Reshaping an antibody against a putative lipoprotein

The surface this antibody Fv covers is a patchwork of loops and strands, both charged and hydrophobic, on a putative lipoprotein from Pseudomonadota. No binding was measured here: every structure and outcome is a computed prediction.

Target sequence: MRFTSIVAVCTSLILSGCGAWQAVSDTTVNATKAVFYKQVKVLNVDFKARDSLNPDEKQKPLSVVVRVYQLKDRKAFDTATYNDLLKNDKTVLAQDLLDSHGLVLNPGGAASLSQSMQADTQYVAVAVFFRDATIDANWRRVVAKKSLSADDPLKFELFDNELIAATDVPQERPNK

Starting antibody: VH: EVQLQESGPSLVKPSQTLSLTCSVTGVSVSDFRWNWIRKFPGNKFEYMGYIDPLDDIYYNPSLKSRISFTRDTSKNQFYLKLNSVTTEDTATYYCAISSLRIWGAGTTVTVSS VL: DVVMTQSPVSLPVSLGDQASISCRSSQSLLDSDGENLLHWFLQKPGQSPKLLIYKASNRYSGVPDRFSGSGSGTDFTFKISRVEAEDLGVYFCFQSLHSPRTFGGGTKLEIK

Modelled complex:
């Protein structure tokens, strides 16, 4: 009886304390995130190409296909090969793929994408299918949704065989 | 046709600053990544770094405290500056476009008193 | 720094011979896309370097098909099926995966 009474009192205090602490901590963390980070409801992506875009062996610039994906996880995209994404992106990305849009970008041109942000999107991925992937071709980039701005579009510049983020977001490309 | 040409002093004294110019024809310097590479006596190459159209710059860590890159779009040129040179900086210096697919002819710089 | 070791240092040949050059890296050159970021250049006497092979096995534009590259990870090979006089010079491997990017010590292809 003595241990049961102590356990009942300790259990009541522990449950009361644990529940209150957990609820306050989770609510406070979530409220802080909501205050500091505006919700991104629309995916806005801007592309600007230099005249040097996607050159052939004679340095003649060519147009290029760009695809923008909304993903719930980035692993399938990161492990996919260039040909996997070019030829079979929907199958390769499978359950990670929430939305997909393609566009053609001309040398010296610009293009914009404005799409509803999918509810489960965690990552926005961009792939550029350059004709010739030489030594430093940076043909893809992943950006976490949490890094996006609700006020400013996600901006990329393209030159030669390079896809470069023009906004201050983490880079995932090989050593520059 | 893309052509690159390095220019600058052939002789520099120790402790001075080496300044080199790469003059570009056939394309705009603002549209490509531009590299500097040097070749020491004995066929040893060193990749020095690059500057790109967004002013993103990479320096080889071995040179980072002494080296800087700039460009001038109006002259269609880009530049290397290497401070506090020693005899160990004696080399042939090359500029190259993007993936190193086209190189300049090279300019030989000797560091000597 | 990633060390690129070429062998042999000097390769004497007769015209028409097959030539083979080895490049070994101290770290894997296989990137996350499954590409080997290992490239081959030739510097002929009195000339600037020229790109021959990129990403281990792809011939650059205008490069004759007698030149080939193979290998993966840390071990790479460059071959000339039939050496011509215009092929003489110093061959370099170059890696672009790891910072700093580094060159091999070179292999001089010369007449016996």
């Amino acid at each position: 009886m003595r241990f049961t009474s102590i356990v009942a009192v300790c259990t009541s205090l522990i449950l009361s304390g644990c529940g209150a602490w957990q609820a306050v901590s989770d609510t406070t963390v979530n409220a802080t995130k909501a205050v500091f980070y505006k919700q991104v409801k629309v995916l806005n992506v801007d592309f600007k190409a230099r005249d040097s875009l996607n050159p052939d062996e004679k340095q003649k610039p060519l147009s290029v296909v760009v695809r923008v994906y909304q993903l719930k996880d980035r692993k399938a995209f990161d492990t996919a090969t260039y040909n996997d994404l070019l030829k079979n992106d929907k199958t390769v990305l499978a359950q990670d793929l929430l939305d997909s849009h393609g566009l053609v970008l001309n040398p010296g041109g610009a293009a914009s994408l404005s799409q509803s942000m999918q509810a489960d999107t965690q990552y926005v991925a961009v792939a550029v299918f350059f004709r010739d992937a030489t030594i430093d071709a940076n043909w893809r980039r992943v950006v976490a949704k949490k890094s996006l701005s609700a006020d400013d579009p996600l901006k990329f510049e393209l030159f030669d065989n390079e896809l470069i983020a023009a906004t201050d977001v983490p880079q995932e490309r090989p050593n520059k | 046709e893309v052509q690159l040409q390095e220019s600058g002093p052939s002789l520099v004294k120790p402790s001075q600053t080496l300044s080199l110019t790469c003059s570009v024809t056939g394309v705009s310097v603002s549209d490509f990544r531009w590299n500097w590479i040097r070749k020491f006596p004995g066929n040893k190459f060193e990749y020095m770094g690059y500057i790109d159209p967004l002013d993103d710059i990479y320096y080889n860590p071995s040179l980072k405290s002494r080296i800087s890159f700039t460009r001038d779009t109006s002259k269609n040129q880009f530049y290397l500056k290497l401070n506090s040179v020693t005899t160990e900086d004696t080399a042939t210096y090359y500029c190259a476009i993007s993936s190193l697919r086209i190189w300049g002819a090279g300019t030989t710089v000797t560091v000597s008193s | 720094d990633v060390v690129m070791t070429q062998s042999p240092v000097s390769l004497p040949v007769s015209l028409g011979d097959q030539a083979s050059i080895s490049c070994r890296s101290s770290q894997s050159l296989l990137d996350s896309d499954g590409e080997n970021l290992l490239h081959w250049f030739l510097q002929k006497p009195g000339q600037s370097p020229k790109l021959l092979i990129y990403k281990a096995s792809n011939r650059y534009s205008g490069v004759p098909d007698r030149f080939s590259g193979s290998g993966s990870g840390t071990d790479f090979t460059f071959k000339i099926s039939r050496v011509e006089a215009e092929d003489l010079g110093v061959y370099f491997c170059f890696q672009s995966l790891h910072s700093p990017r580094t060159f091999g010590g070179g292999t001089k292809l010369e007449i016996k």

Numbering is sequential along each chain. At the outset, the heavy chain faces the target's Arg50 to Ser52, Gln59, and Glu157 to Ile164, while the light chain lies over Asp132 to Arg140. Each mutant is made from the incumbent, the best design so far, and compared with it.

What does heavy-chain D31E+S99F do? This mutant is predicted to bind far more weakly and is dropped. In the incumbent, Asp31 in CDR-H1 touches the target's Arg50 and Ser52, and Ser99 in CDR-H3 hydrogen-bonds to the target's Thr134 beside Ile135. The mutant cannot be placed reliably, so its contacts are unknown and either replacement could be responsible.

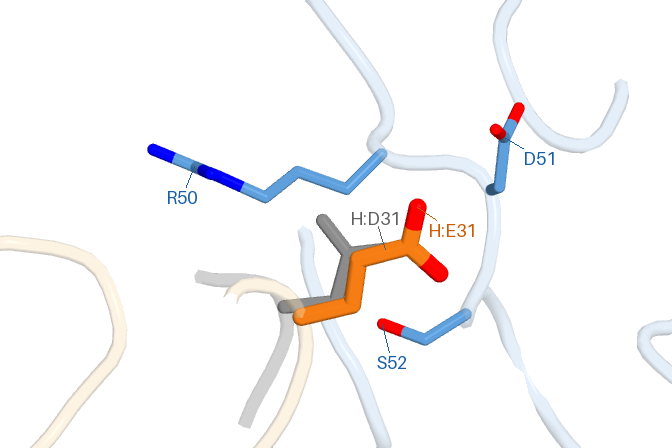
Heavy-chain D31E near the target's Arg50, Asp51 and Ser52, with the old side chain gray, the new one orange and target residues blue. The close-ups each come from a single predicted structure, whose polar contacts are dashed; some don't hold up in repeat predictions, and the text doesn't count them.

How does light-chain D33S, in CDR-L1, fare? It is predicted to bind more tightly and becomes the incumbent. Asp33 has a hydrogen bond to the target's Trp139 and a salt bridge with Arg140, whereas serine only grazes Arg140 and the target's Asp78 to Thr81. Losing those bonds does not explain a gain, though removing a negative charge near Asp78 might.

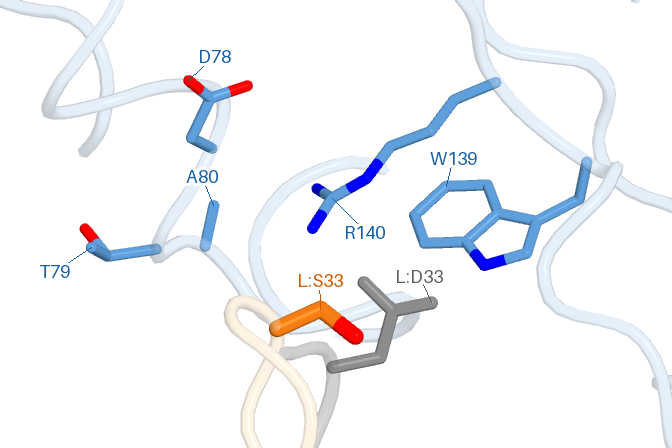
Light-chain D33S with the target's Asp78, Thr79, Ala80, Trp139 and Arg140.

What about heavy-chain D31E alone? Predicted binding is about the same, and the incumbent stays. The longer glutamate forms a salt bridge with the target's Arg50 and a hydrogen bond to the Asp51 backbone, but it sits near Asp51's like charge, and heavy-chain Ser30 loses its bond to Arg50. Since glutamate is tolerated, Phe99 is the likelier cause of the first mutant's setback.

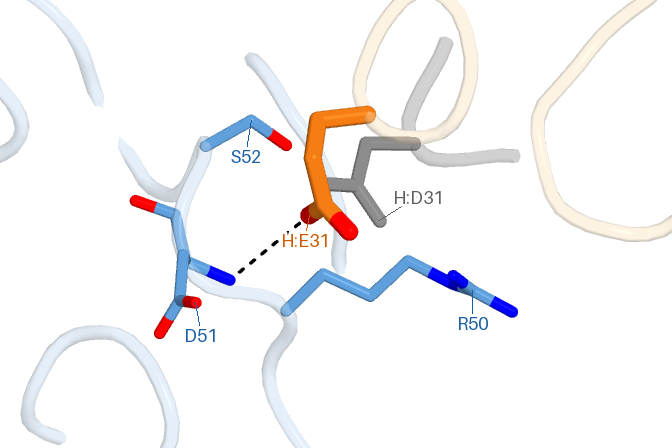
Heavy-chain D31E with the target's Arg50, Asp51 and Ser52.

What happens with heavy-chain F32R, in CDR-H1? Modelled binding hardly changes, and the replacement is not kept. Like phenylalanine, arginine rests against the target's Ser52 and Asp160, and it adds a hydrogen bond to Gln59 and a salt bridge with Asp160. However, the antibody shifts and heavy-chain Arg101 loses its own bond to Gln59, suggesting an exchange of partners with no net benefit.

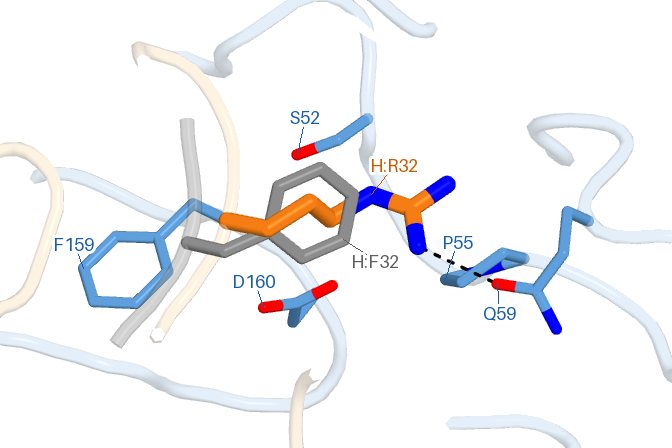
Heavy-chain F32R with the target's Ser52, Gln59, Phe159 and Asp160.

What comes of heavy-chain D31E + light-chain Y54L? The pair is predicted to bind more tightly, and both replacements are carried forward. Glu31 hydrogen-bonds to the backbone of the target's Asp51 and Ser52. Leu54, in the light-chain framework, lies against the target's Ala133 as the tyrosine does. D31E alone is neutral, which points to the leucine or the combination, although the contacts offer no clear reason.

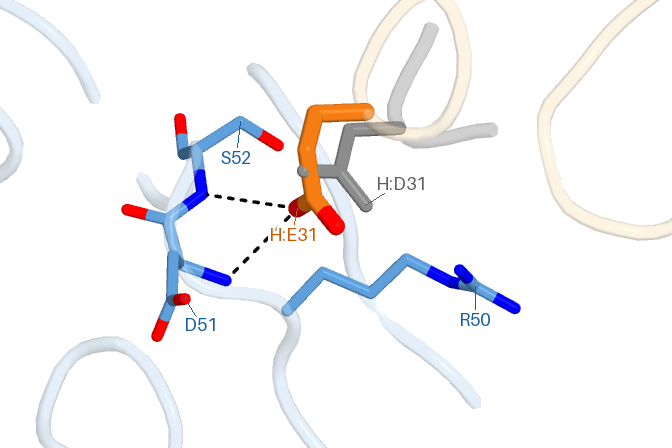
Heavy-chain D31E, one replacement of the pair, with the target's Arg50, Asp51 and Ser52.

How does light-chain S33A compare? It is predicted to bind about as tightly, so serine remains. Both side chains merely brush the target around Asp78 and Arg140, and the serine hydroxyl appears to contribute little.

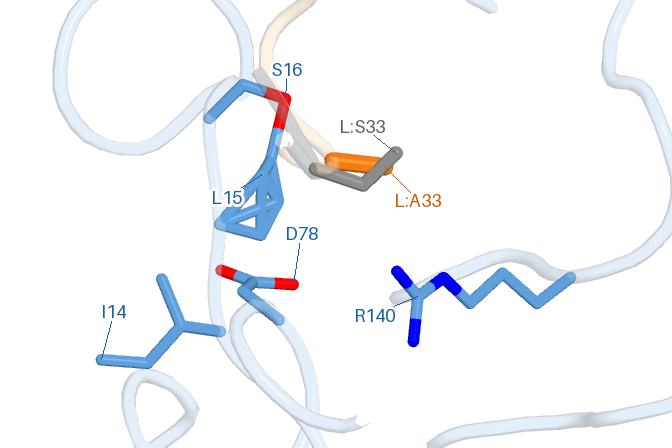
Light-chain S33A near the target's Asp78 and Arg140, with the old binder laid onto the new pose.

What does heavy-chain L100Y, in CDR-H3, bring? The mutant is predicted to bind much more weakly and is discarded. Tyrosine presses on the target's Ile135, which leucine scarcely reaches, but the antibody moves. Heavy-chain Ser99 loses its hold on Ile135, and heavy-chain Arg101 its bond to the target's Gln59. The bulky, polar-tipped ring may fit only by displacing its neighbours.

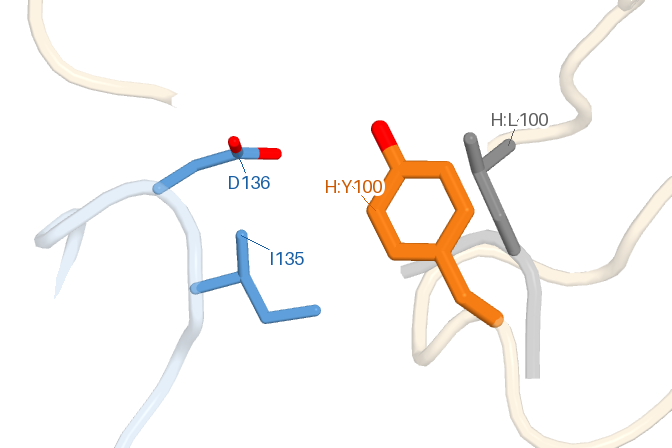
Heavy-chain L100Y with the target's Ile135 and Asp136.

And heavy-chain D52N, in CDR-H2? This one is predicted to bind more tightly and takes over as incumbent. Both residues lie against the target's Phe159, and a neutral amide probably suits that hydrophobic ring better than a carboxylate, which is costly to shield from water. Elsewhere, light-chain Leu54 gains contact with the target's Ile135, while heavy-chain Arg33 loses a salt bridge with Asp136.

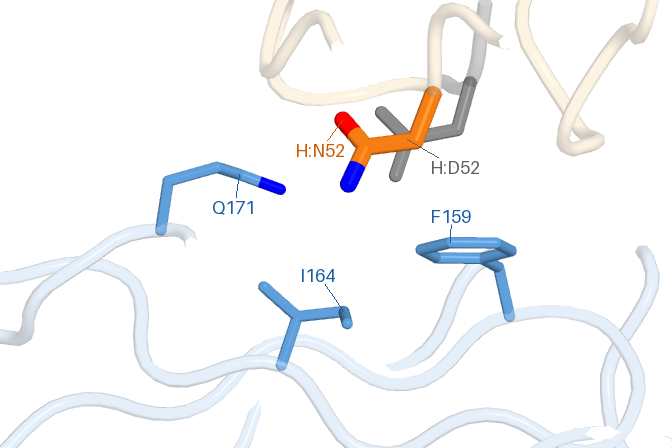
Heavy-chain D52N with the target's Phe159, Ile164 and Gln171.

What follows from heavy-chain L100F + light-chain S32K? The mutant is predicted to bind more tightly, and both replacements join the incumbent. Phe100 keeps the contact that leucine by now makes with the target's Ile135. In CDR-L1, Ser32 hardly reaches the target, but lysine forms a salt bridge with its Asp78, despite the like charge of nearby Arg74. Neither replacement can be credited separately. That a ring is accepted at position 100 hints that tyrosine's hydroxyl is the problem, though the surrounding design also differs.

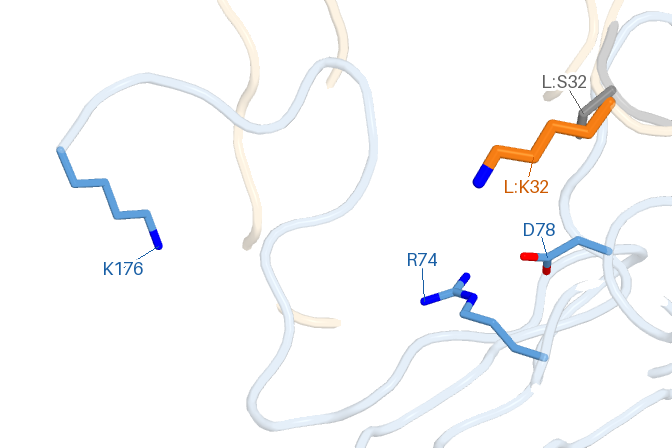
Light-chain S32K, one replacement of the pair, with the target's Arg74, Asp78 and Lys176.

How does heavy-chain F32R behave in this setting? It is now predicted to bind more weakly, so phenylalanine stays. Arginine again bonds to the target's Gln59 and Asp160, and heavy-chain Arg101 again loses Gln59. This time heavy-chain Ser99 also lets go of the target's Ile135 and Asp136, which may turn an even trade into a loss.

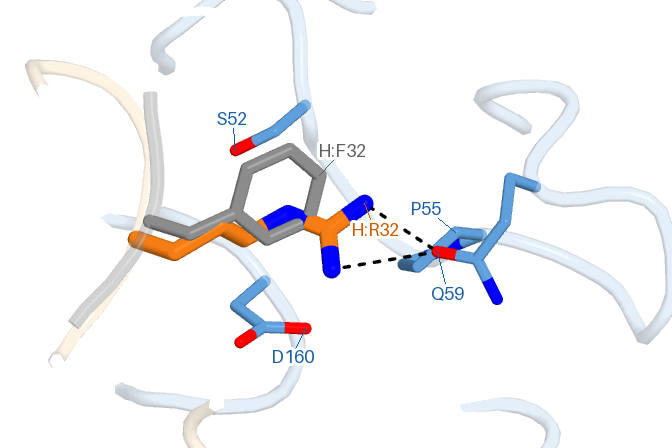
Heavy-chain F32R with the target's Ser52, Pro55, Gln59 and Asp160.

What is the effect of heavy-chain D56E + light-chain H98Y? Predicted binding is essentially unchanged, and neither is adopted. In CDR-H2, glutamate only skims the target near Ile164, as aspartate does. In CDR-L3, histidine just reaches the target's Glu172, while tyrosine settles against Asn175. Both positions seem peripheral.

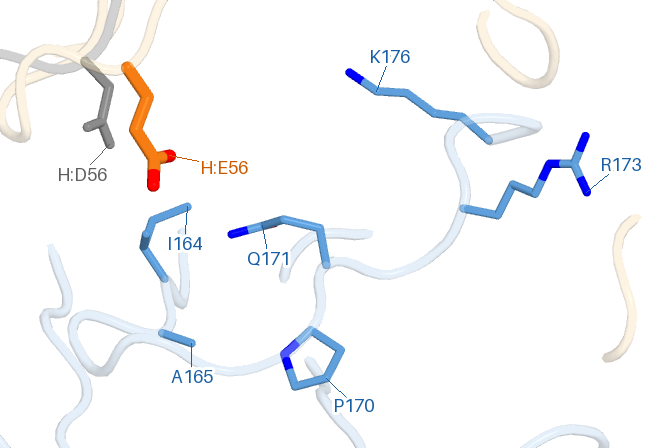
Heavy-chain D56E, one replacement of the pair, with the target's Ile164, Ala165, Pro170 and Gln171.

What does light-chain S33A do to the present incumbent? Once more, computed binding is about level and serine is retained. Either residue rests on the target's Thr79, so a small neutral side chain seems sufficient.

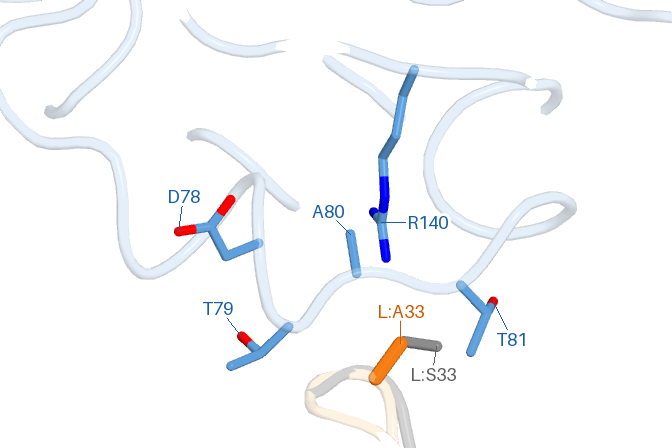
Light-chain S33A with the target's Asp78, Thr79, Ala80, Thr81 and Arg140.

What if these are combined, as heavy-chain F32R + light-chain S33A? The mutant is predicted to bind more weakly and is set aside. Arg32 engages the target's Gln59 and Asp160, the antibody shifts, and Ala33 eases away from Thr79. Heavy-chain Ser99 and Arg101 lose the same contacts as with F32R alone. Given the single mutants, arginine is the probable cause.

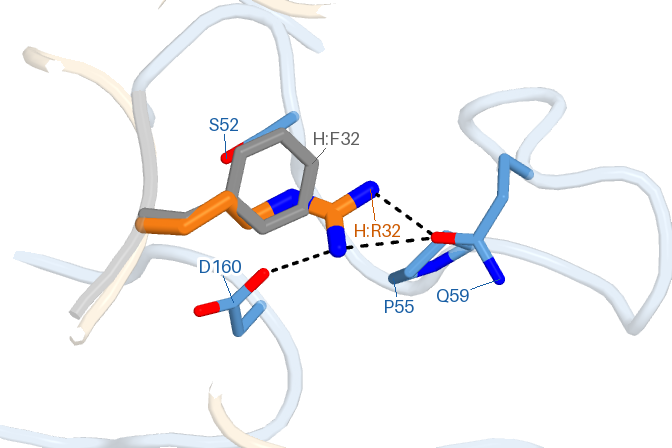
Heavy-chain F32R, one replacement of the pair, with the target's Ser52, Pro55, Gln59 and Asp160.

Where does heavy-chain P53Y, in CDR-H2, lead? It is predicted to bind far more weakly, and the incumbent stands. Proline sits against the target's Arg50 and Phe159, with a backbone hydrogen bond to Arg50. Tyrosine touches both and hydrogen-bonds to Glu157, but the bond to Arg50 disappears, the antibody moves, and heavy-chain Glu31 loses its bond to the target's Asp51 backbone. The compact, rigid proline may hold the loop in a shape that fits.

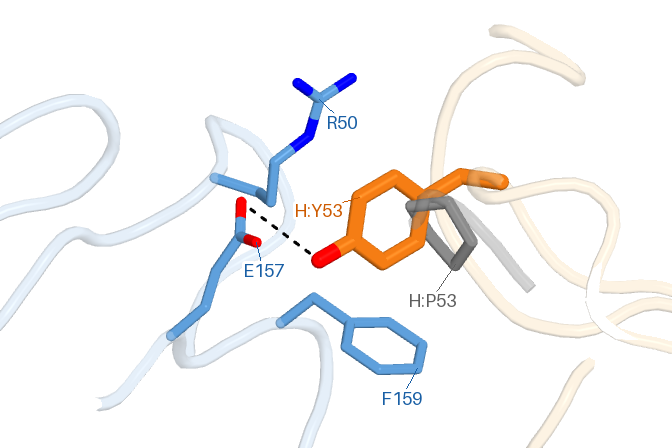
Heavy-chain P53Y with the target's Arg50, Glu157 and Phe159.

What does light-chain H98Y do by itself? It leaves predicted binding much as it is and is not kept. Tyrosine trades histidine's faint contact with the target's Glu172 for one with Lys176. Contacts with this tail of the target appear to be worth little here.

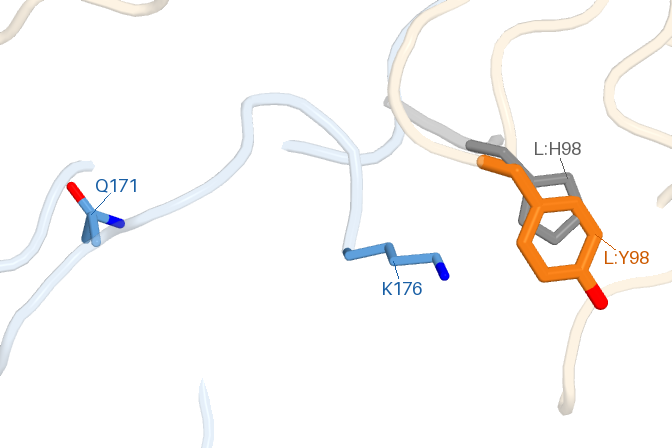
Light-chain H98Y with the target's Gln171 and Lys176.

What about heavy-chain D56S? The mutant is predicted to bind about equally well, so aspartate stays. Both residues only graze the target near Pro170. Removing the charge seems to matter little where the side chain is so loosely engaged.

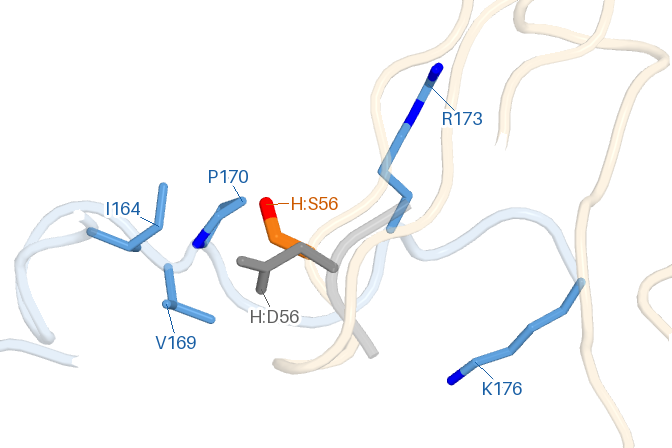
Heavy-chain D56S with the target's Ile164, Val169, Pro170 and Arg173.

How does heavy-chain F32I+P53S turn out? It is predicted to bind much more weakly and is rejected. In the incumbent, Phe32 covers the target's Ser52 and Asp160, and Pro53 meets Arg50 and Phe159. No dependable placement emerges for the mutant. Losing the flat ring, the rigid proline or both could be the cause.

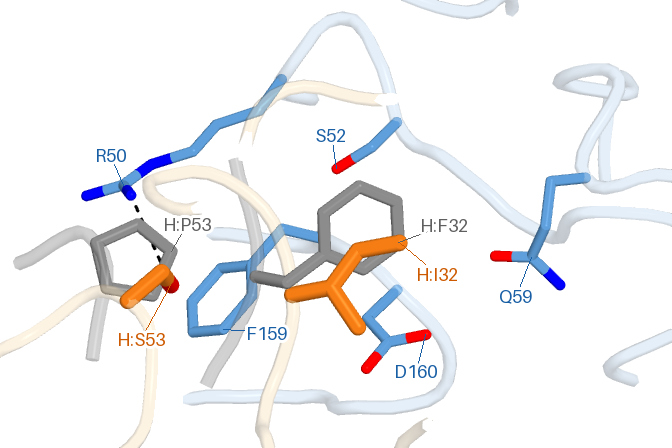
Heavy-chain F32I+P53S with the target's Arg50, Ser52, Gln59, Phe159 and Asp160.

The best design overall carries heavy-chain D31E+D52N+L100F and light-chain S32K+D33S+Y54L. It is predicted to bind far more tightly than the starting antibody, with a confidently modelled interface.

Final antibody: VH: EVQLQESGPSLVKPSQTLSLTCSVTGVSVSEFRWNWIRKFPGNKFEYMGYINPLDDIYYNPSLKSRISFTRDTSKNQFYLKLNSVTTEDTATYYCAISSFRIWGAGTTVTVSS VL: DVVMTQSPVSLPVSLGDQASISCRSSQSLLDKSGENLLHWFLQKPGQSPKLLILKASNRYSGVPDRFSGSGSGTDFTFKISRVEAEDLGVYFCFQSLHSPRTFGGGTKLEIK

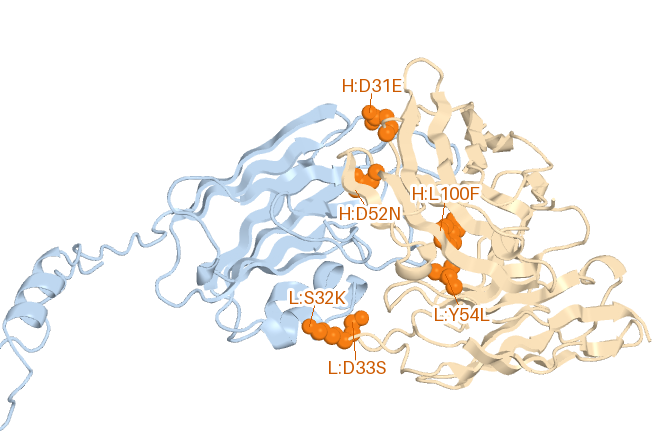
The whole final complex, with the target pale blue, the binder pale orange and side chains that differ from the start as orange spheres.

So what does this target want from a binder? Around its Arg50 and Phe159, the predictions favor heavy-chain Pro53, with neutral Asn52 and hydrophobic Leu54 against the ring. At its Ser52, Gln59 and Asp160, they favor an aromatic heavy-chain Phe32, with heavy-chain Ser98 and Arg101 supplying the polar bonds. Heavy-chain position 31 accepts either acidic residue.

The target's Ile135 is cradled by heavy-chain Ser99 and Phe100 and light-chain His39, Leu51 and Phe94, with light-chain Leu54 alongside on Ala133 and Thr134. Positive side chains meet the target's acids: heavy-chain Arg33 at Glu162, light-chain Arg101 at Asp136 and Glu172, and light-chain Lys32 at Asp78, though none of these is tested alone. Light-chain position 33 does best small and uncharged, while heavy-chain 56 and light-chain 98 tolerate the changes tried.

The predictions argue against tyrosine at heavy-chain 53 or 100, arginine at heavy-chain 32, the F32I+P53S pair and probably phenylalanine at heavy-chain 99. In these models, a new bond seldom pays if it unseats the contacts around it.